The target is a tetratricopeptide repeat-containing protein from Alicyclobacillus macrosporangiidus.

Target sequence: MAKAYLNKGLSKRANEILDQITAPAGVNDAMELALLYKRAGDMQKAHNVFASNYDVLMNDPNPTRQAWCWMDLANTLIWLRAPDSDIRRAFEKAIELLPSEPRFKDVYARWQGRAQRNNRKT

Starting nanobody, numbered sequentially along its chain: QVQLQESGGGLVQAGGSLKLSCTASGLTLSLIGMGWFRQIARKKREFVASIRTYNGKTNYLDSVKGRFIISRDDAKNTLYLQMNSLKPEDTAVYYCAALTIPGRPDDEEEYSYWGQGTQVTVSS

Folding the sequences together gives this model.
Amino acid sequence: MAKAYLNKGLSKRANEILDQITAPAGVNDAMELALLYKRAGDMQKAHNVFASNYDVLMNDPNPTRQAWCWMDLANTLIWLRAPDSDIRRAFEKAIELLPSEPRFKDVYARWQGRAQRNNRKT
Amino acid sequence: QVQLQESGGGLVQAGGSLKLSCTASGLTLSLIGMGWFRQIARKKREFVASIRTYNGKTNYLDSVKGRFIISRDDAKNTLYLQMNSLKPEDTAVYYCAALTIPGRPDDEEEYSYWGQGTQVTVSS
């Protein structure tokens, strides 16, 4: 139901439907819920999914799933304008867990370049 | 911008008690946890206690276990530290801190937001 509204660009309706979902059953359901909130434009609620399911998400024994969870968190933190130190730590955790994924290093490097330019302008 | 404000510090006799408070304001991120650190004169800042926001799990410095009780009022976004059986060596500036991403609760480098501190002085 929520996906259908997102496919039509009805983000407010999708967000309202997502709010009716009870706690996700596991890591995959939590990651999907966070992704759907991000598609609905609600980065704060996407972050709340990570915060509410912290132990389940961060203690997943699968290092690939955990690494992508850290990467999703980093992207969410960027959109919320979290402190640079939080964003950096999330990227570094993802890279540490899955160093074979070139996309993590590429996105991290691009973010680092933007962060350095912003610091010089202030 | 998240701001943390400590209160409740002061002068107390050895064996006495104090309750520290820390109120969080300006929250744009969900907090994963909160903690207390202290700066004893001429020493590095050290971990005292932490509490996980969503399940209430606590962690304590060994030397304060059984004497200090950390707690949180979610409705008020307020963190507390009940300090009992205070000793002169507990004299320090006490800092409230907040954790916004997963991290070790006893590692000060993991915490993103810090209060300005409140002085606790325990006289002999």
């Amino acid at each position: 139901m929520a996906k259908a509204y997102l496919n039509k660009g009805l983000s407010k309706r999708a967000n309202e439907i997502l709010d009716q979902i009870t706690a996700p059953a596991g890591v995959n359901d939590a990651m999907e819920l966070a992704l759907l909130y991000k598609r609905a434009g609600d980065m704060q609620k996407a972050h709340n999914v990570f915060a509410s399911n912290y132990d389940v998400l961060m203690n997943d024994p699968n290092p690939t799933r955990q690494a992508w969870c850290w990467m999703d968190l980093a992207n969410t933190l960027i959109w919320l304008r979290a402190p640079d130190s939080d964003i950096r730590r999330a990227f570094e955790k993802a890279i540490e867990l899955l160093p074979s994924e070139p996309r993590f290093k590429d996105v991290y490097a691009r973010w680092q370049g933007r962060a350095q330019r912003n610091n010089r302008k202030t | 911008q998240v701001q943390l404000q400590e209160s409740g510090g002061g002068l107390v006799q050895a064996g006495g008690s104090l309750k520290l408070s820390c109120t969080a304001s300006g929250l744009t991120l969900s907090l994963i946890g909160m903690g207390w650190f202290r700066q004893i004169a001429r020493k590095k800042r050290e971990f005292v206690a932490s509490i996980r926001t969503y399940n209430g799990k606590t962690n304590y410095l060994d030397s304060v276990k059984g004497r200090f009780i950390i707690s949180r009022d979610d409705a008020k976004n307020t963190l507390y530290l009940q300090m009992n059986s205070l000793k002169p060596e507990d004299t320090a500036v006490y800092y409230c801190a907040a954790l916004t991403i997963p991290g070790r609760p006893d590692d000060e480098e993991e915490y993103s937001y810090w209060g300005q501190g409140t002085q606790v002085t325990v006289s002999s």

The structures and outcomes here are computed rather than measured, so every statement about binding is a prediction.

## Round 1: I32F, R52L, T100L and I101E

Together, I32F in CDR1, R52L in CDR2, and T100L and I101E in CDR3 are expected to hurt binding. Neither this variant nor the starting nanobody can be placed reliably on the target, so contacts offer no explanation. The starting design remains the incumbent.

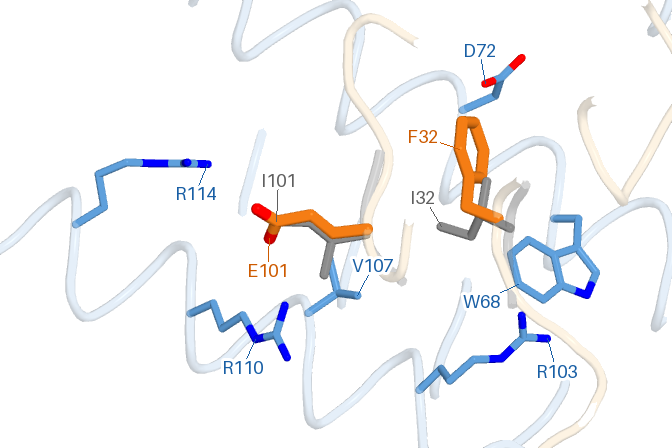
I101E and I32F near target Trp68, Asp72, Arg103 and Arg110, with the old binder laid onto the new pose, old side chains gray, new ones orange and target residues blue. Throughout, dashed lines are the polar contacts of just the one model drawn; the text counts only contacts that most of the models share.

## Round 2: I32M

On its own, I32M in CDR1 is expected to help. A credible pose now emerges, with the binder's Met32 resting against His47, Phe50 and Ala51 on a target helix. Methionine is unbranched and flexible, which may let it settle along this largely nonpolar surface more easily than isoleucine. The variant becomes the incumbent.

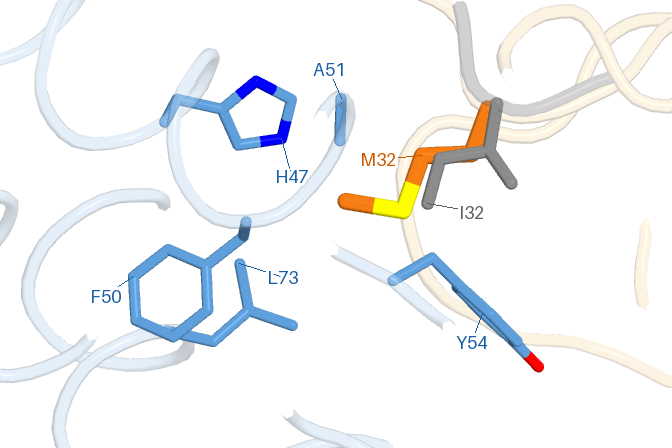
I32M with target His47, Phe50, Ala51, Tyr54 and Leu73.

## Round 3: E110Q

The CDR3 replacement E110Q is also expected to help. The binder's Glu110 formed a salt bridge with target Arg89. Gln110 trades this for a neutral hydrogen bond while keeping the packing and backbone hydrogen bond to the same arginine, and the binder's Pro102 gains a backbone hydrogen bond to it too.

Giving up a salt bridge need not be costly, because a charged group pays heavily to shed its water. An amide of similar shape may make the contact more cheaply. Gln110 is carried forward.

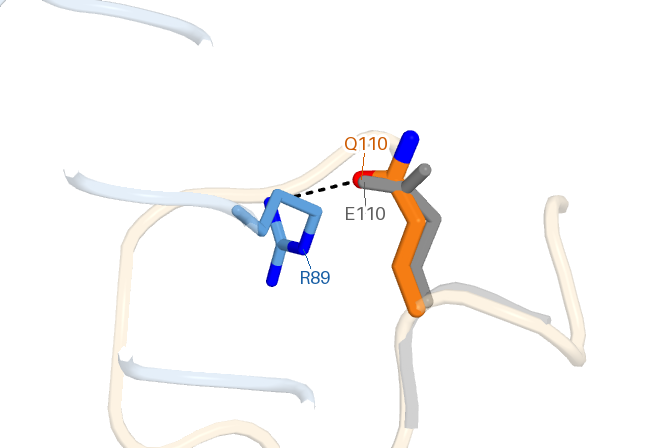
E110Q beside target Arg89.

## Round 4: L27N, L29I, L31A and Y54S

Combining L27N, L29I and L31A in CDR1 with Y54S in CDR2 is expected to hurt. The CDR1 contacts hardly change: binder positions 27 and 31 still graze target Gln44 and Ala51, and Ile29 lies against target His47, Leu80 and Ala82 as leucine did.

The binder's Ser54 keeps contact with target Ser52 and gains a hydrogen bond to Asp55, but lacks the tyrosine's hydrogen bond to Asn48 and packing against Ala51. That loss may matter, although no replacement is isolated here. The incumbent stays.

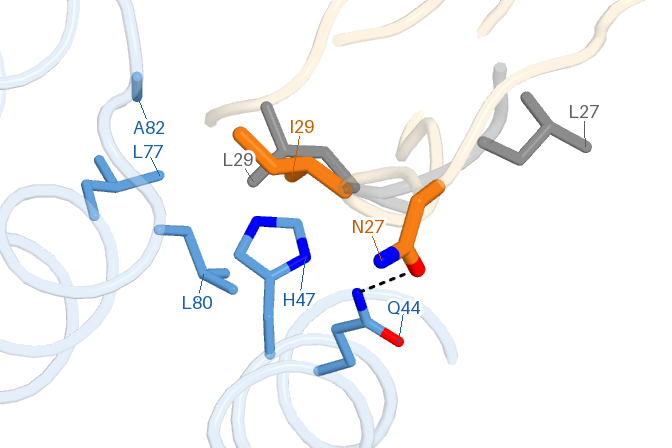
L29I and L27N with target Gln44, His47, Leu77, Leu80 and Ala82.

## Round 5: G33A and T100G

Pairing G33A in CDR1 with T100G in CDR3 is expected to help. Binder position 33 has no lasting target contact before or after. Gly100 keeps the backbone hydrogen bond to target His47 but loses threonine's hydrogen bond to Asp86, and the binder's Leu29 comes away from target Leu80 and Ala82.

These losses do not explain the gain. The loops may take a more suitable shape, but the credit cannot be divided. Both replacements enter the incumbent.

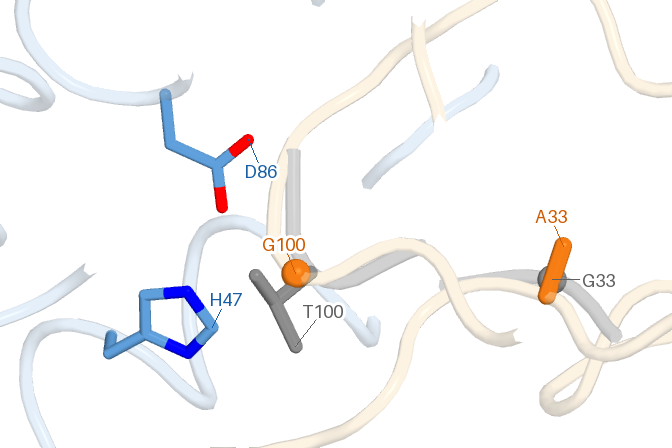
T100G and G33A with target His47 and Asp86.

## Round 6: Y54G

Y54G in CDR2 is expected to hurt. The binder's Tyr54 lay against target Ser52 and Tyr54 and formed a hydrogen bond to Asp55, whereas glycine only brushes Ser52. The binder's Met32 gains contact with target Leu73, but in this pose that apparently does not make up for the missing ring and hydroxyl. The tyrosine stays for now.

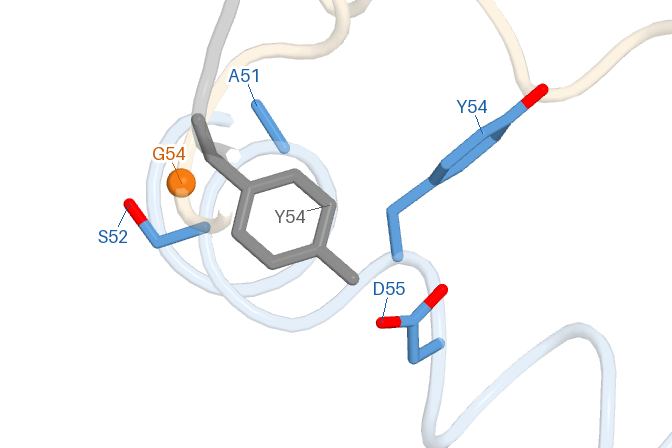
Y54G with target Ala51, Ser52, Tyr54 and Asp55.

## Round 7: R52S

Shortening a CDR2 side chain with R52S is expected to hurt as well. The binder's Arg52 packs against target Tyr54 and forms a salt bridge with Asp55, while serine makes no lasting contact. The binder's Leu27 also loses its backbone hydrogen bond to target Gln44. Arginine probably suits this spot because it offers both a long stem for the ring and a positive tip for the acid. It is retained.

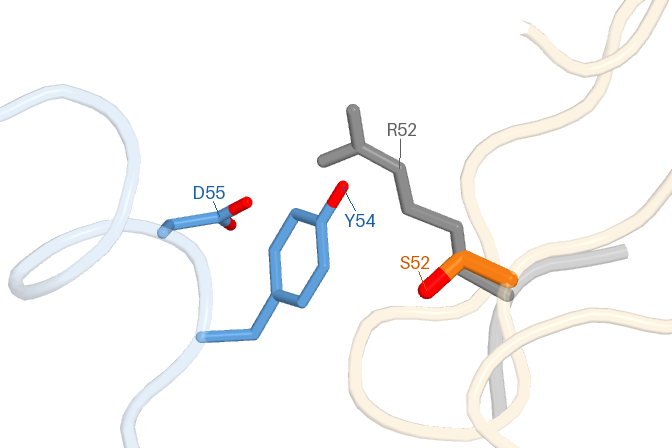
R52S with target Tyr54 and Asp55.

## Round 8: S30V

S30V in CDR1 is expected to make little difference. Valine keeps the backbone hydrogen bond to target His47 and the packing against Asn48, and exchanges serine's hydrogen bond to Asn48 for contact with Ala51. The binder's Tyr54 picks up contacts with both Asn48 and Ala51, while its Leu27 loses the bond to target Gln44. Gains and losses seem to cancel, and the incumbent keeps Ser30.

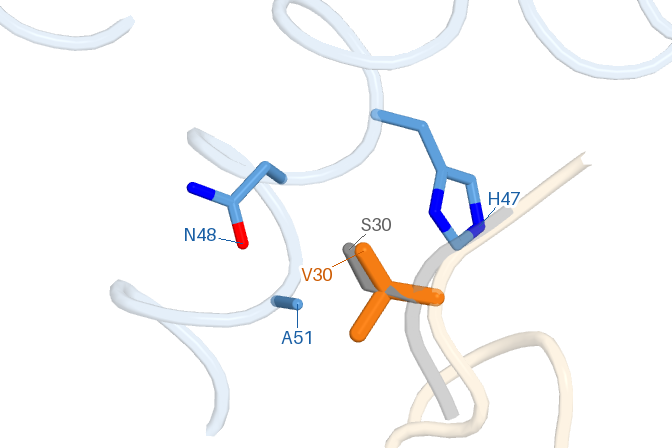
S30V with target His47, Asn48 and Ala51.

## Round 9: Q110D

Q110D in CDR3 is expected to hurt badly. The binder's Asp110 retains the backbone hydrogen bond to target Arg89 but loses glutamine's side-chain hydrogen bond and packing. Despite some new contacts elsewhere, the binder's Leu27 and Ser30 also lose their backbone hydrogen bonds to target Gln44 and His47. A shorter, charged side chain here seems to disturb how the whole nanobody sits. Gln110 stays.

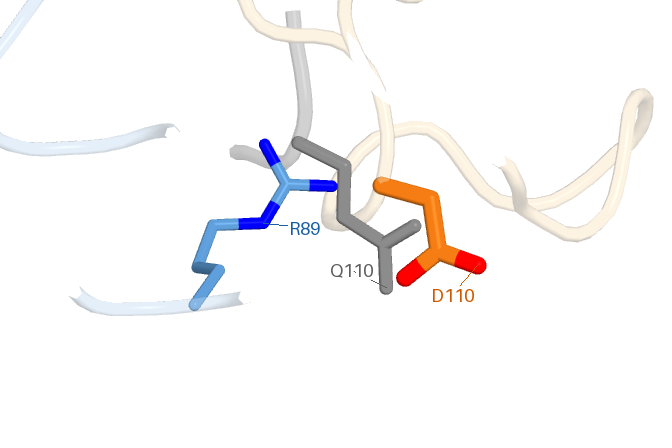
Q110D beside target Arg89.

## Round 10: S112K

The CDR3 replacement S112K is expected to hurt severely. The binder's Ser112 sat against target Pro83 and formed hydrogen bonds to Ser85 and Asp86. With lysine there is no dependable pose to inspect. A long, positively charged side chain might fit poorly so near target Arg89, even with an acid close by. The incumbent is unchanged.

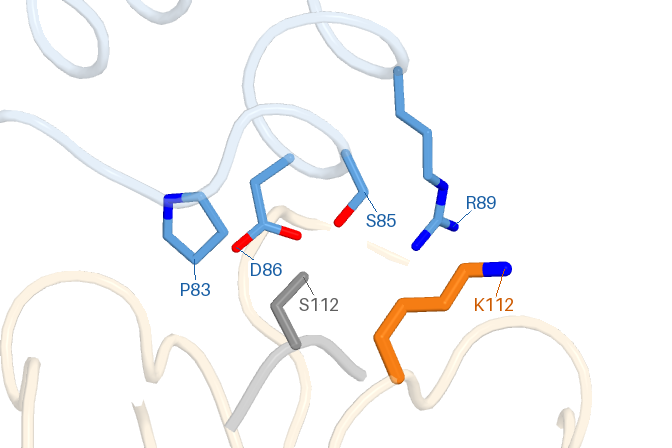
S112K with target Pro83, Ser85, Asp86 and Arg89.

## Round 11: L29F, G100F, G103V and S112M

Taken together, L29F in CDR1 and G100F, G103V and S112M in CDR3 are expected to hurt greatly. In the incumbent, binder Leu29 and Gly100 meet target His47, Gly103 makes a backbone hydrogen bond to target Tyr54, and Ser112 bonds to target Ser85 and Asp86. The variant has no reliable pose. Every replacement adds bulk, and two remove flexible glycines, so crowding or loop strain is plausible, though no single culprit can be named. None is kept.

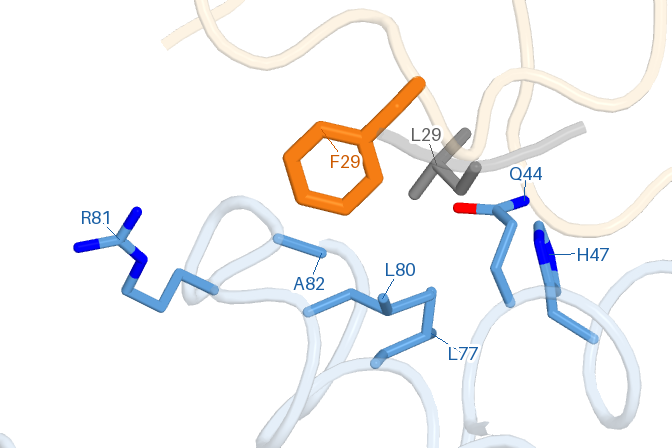
L29F with target Gln44, His47, Leu77, Leu80, Arg81 and Ala82.

## Round 12: Q110E

Restoring the original CDR3 residue with Q110E is expected to hurt a great deal. The binder's Glu110 forms salt bridges with target Arg89 and Lys93, which looks attractive in isolation. However, the packing against Arg89 goes, and CDR1 loses hydrogen bonds to target Gln44, His47 and Asn48, despite added packing by binder Leu29 and Leu99. Both acids have now fared worse than glutamine, suggesting that a negative charge here favors a poorer overall fit. Gln110 remains.

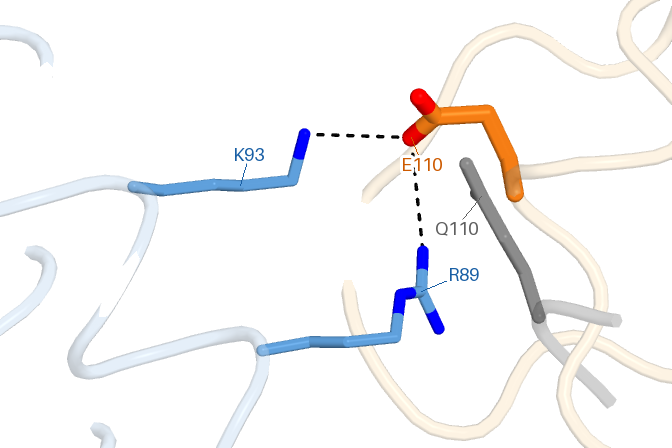
Q110E with target Arg89 and Lys93.

## Round 13: L29N, Y54G, P102M and S112H

L29N in CDR1, Y54G in CDR2, and P102M and S112H in CDR3 are jointly expected to help. The pose shifts. The binder's Met102 keeps proline's contacts with target Tyr54, Met58, Trp70 and Leu73 and extends to Leu57, though the backbone hydrogen bond to Arg89 is lost. A flexible hydrophobic side chain plausibly suits this nonpolar patch.

The binder's His112 leaves serine's partners to pack against target Arg89 and form a hydrogen bond with it. Binder Asn29 trades leucine's packing on target His47 for a backbone hydrogen bond to Gln44. Binder Gly54 gives up tyrosine's contacts for a backbone hydrogen bond to target Ser52, whose backbone now also bonds to binder Arg52.

Y54G was unfavorable alone, so either the new pose accommodates it or the other replacements outweigh its cost. All four pass into the incumbent.

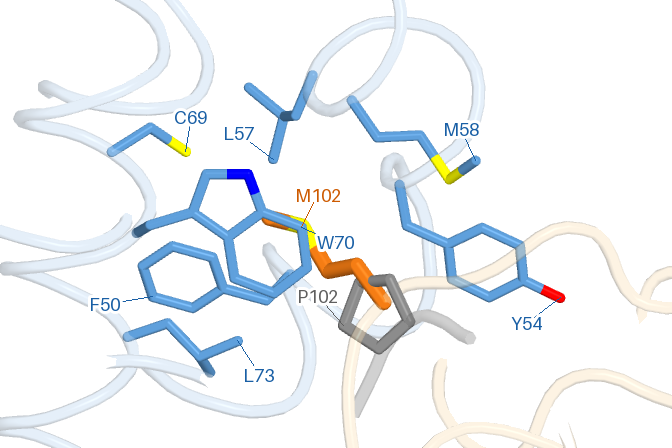
P102M with target Phe50, Tyr54, Leu57, Met58, Trp70 and Leu73.

## Round 14: G100N

G100N in CDR3 is expected to hurt substantially. The binder's Gly100 only skims target Leu77 and Asp86, whereas asparagine packs against Asp86 and forms a hydrogen bond with it. The binder's Tyr113, meanwhile, loses its hydrogen bond to target Ser85. The contacts do not account for so large a setback, but the loop may need glycine's small size or backbone freedom. Gly100 is kept.

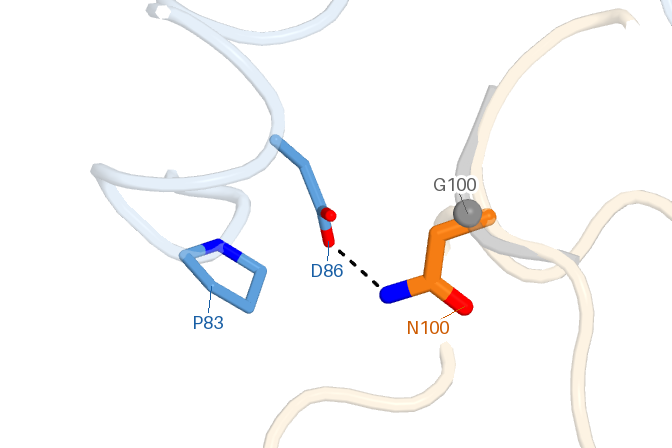
G100N with target Pro83 and Asp86.

## Round 15: R52M and M102V

The pair R52M in CDR2 and M102V in CDR3 is expected to hurt. The binder's Val102 preserves methionine's contacts and adds target Phe50. Its Met52 packs against target Ala51 and Tyr54 but cannot supply arginine's salt bridge to Asp55 or hydrogen bond to the Ser52 backbone. Binder Gly54 and His112 lose hydrogen bonds too. Removing the arginine is the likelier cause, given round 7, although the two effects are not separated. The incumbent stands.

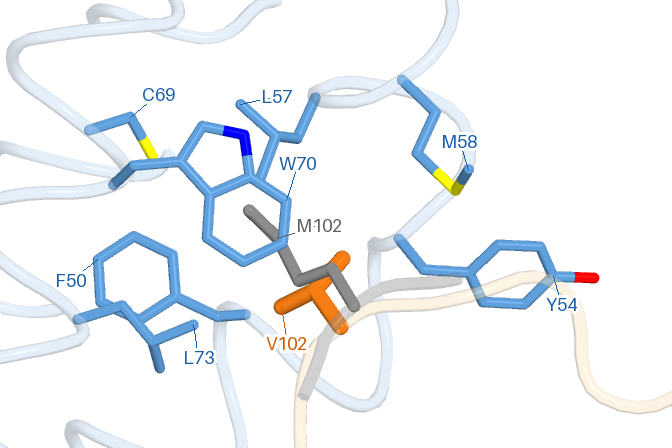
M102V with target Phe50, Tyr54, Leu57, Met58, Trp70 and Leu73.

## What the target wants from a binder

The best design is that of round 13, carrying L29N, I32M, G33A, Y54G, T100G, P102M, E110Q and S112H. It has a confidently modelled interface and is predicted to bind far better than the starting nanobody.

Final sequence: QVQLQESGGGLVQAGGSLKLSCTASGLTNSLMAMGWFRQIARKKREFVASIRTGNGKTNYLDSVKGRFIISRDDAKNTLYLQMNSLKPEDTAVYYCAALGIMGRPDDEEQYHYWGQGTQVTVSS

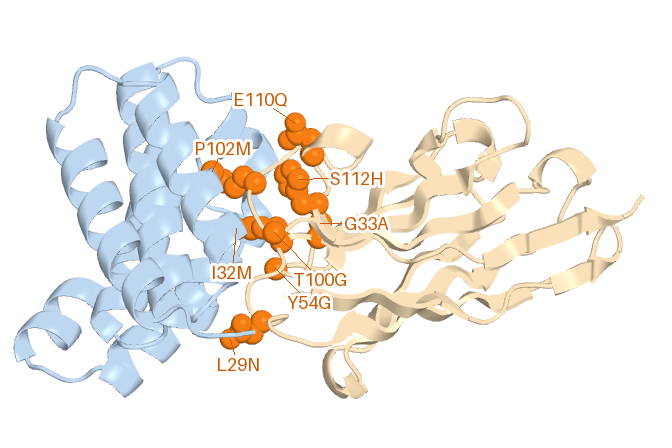
The whole final complex, with the target pale blue, the binder pale orange and side chains that differ from the start as orange spheres.

The predictions favor hydrophobic side chains at the center of the interface. Binder Met32 covers target His47, Phe50, Ala51, Tyr54 and Leu73, while Met102 reaches Tyr54, Leu57, Met58, Trp70 and Leu73. Beside them, binder Ile101 lies against target Trp70, Asp86 and Arg89. Of the two methionines, only Met32 is supported by a replacement made alone.

Around this center, the models favor polar contacts. Binder position 52 is best served by arginine, paired with target Asp55. Binder His112 meets target Arg89, and Tyr113 bonds to Ser85 and Asp86. Backbone hydrogen bonds tie binder positions 29 and 30 to target Gln44 and His47, and positions 54 and 55 to target Ser52. Glycine is preferred at binder position 100, and neutral glutamine at 110, although Gln110 is not among the final contacts.

The predictions argue against an acid at binder position 110, lysine at 112, asparagine at 100, loss of Arg52, and enlarging several interface residues at once. They also show that a new salt bridge or hydrogen bond can accompany a poorer design, so each must be weighed against what happens across the rest of the interface.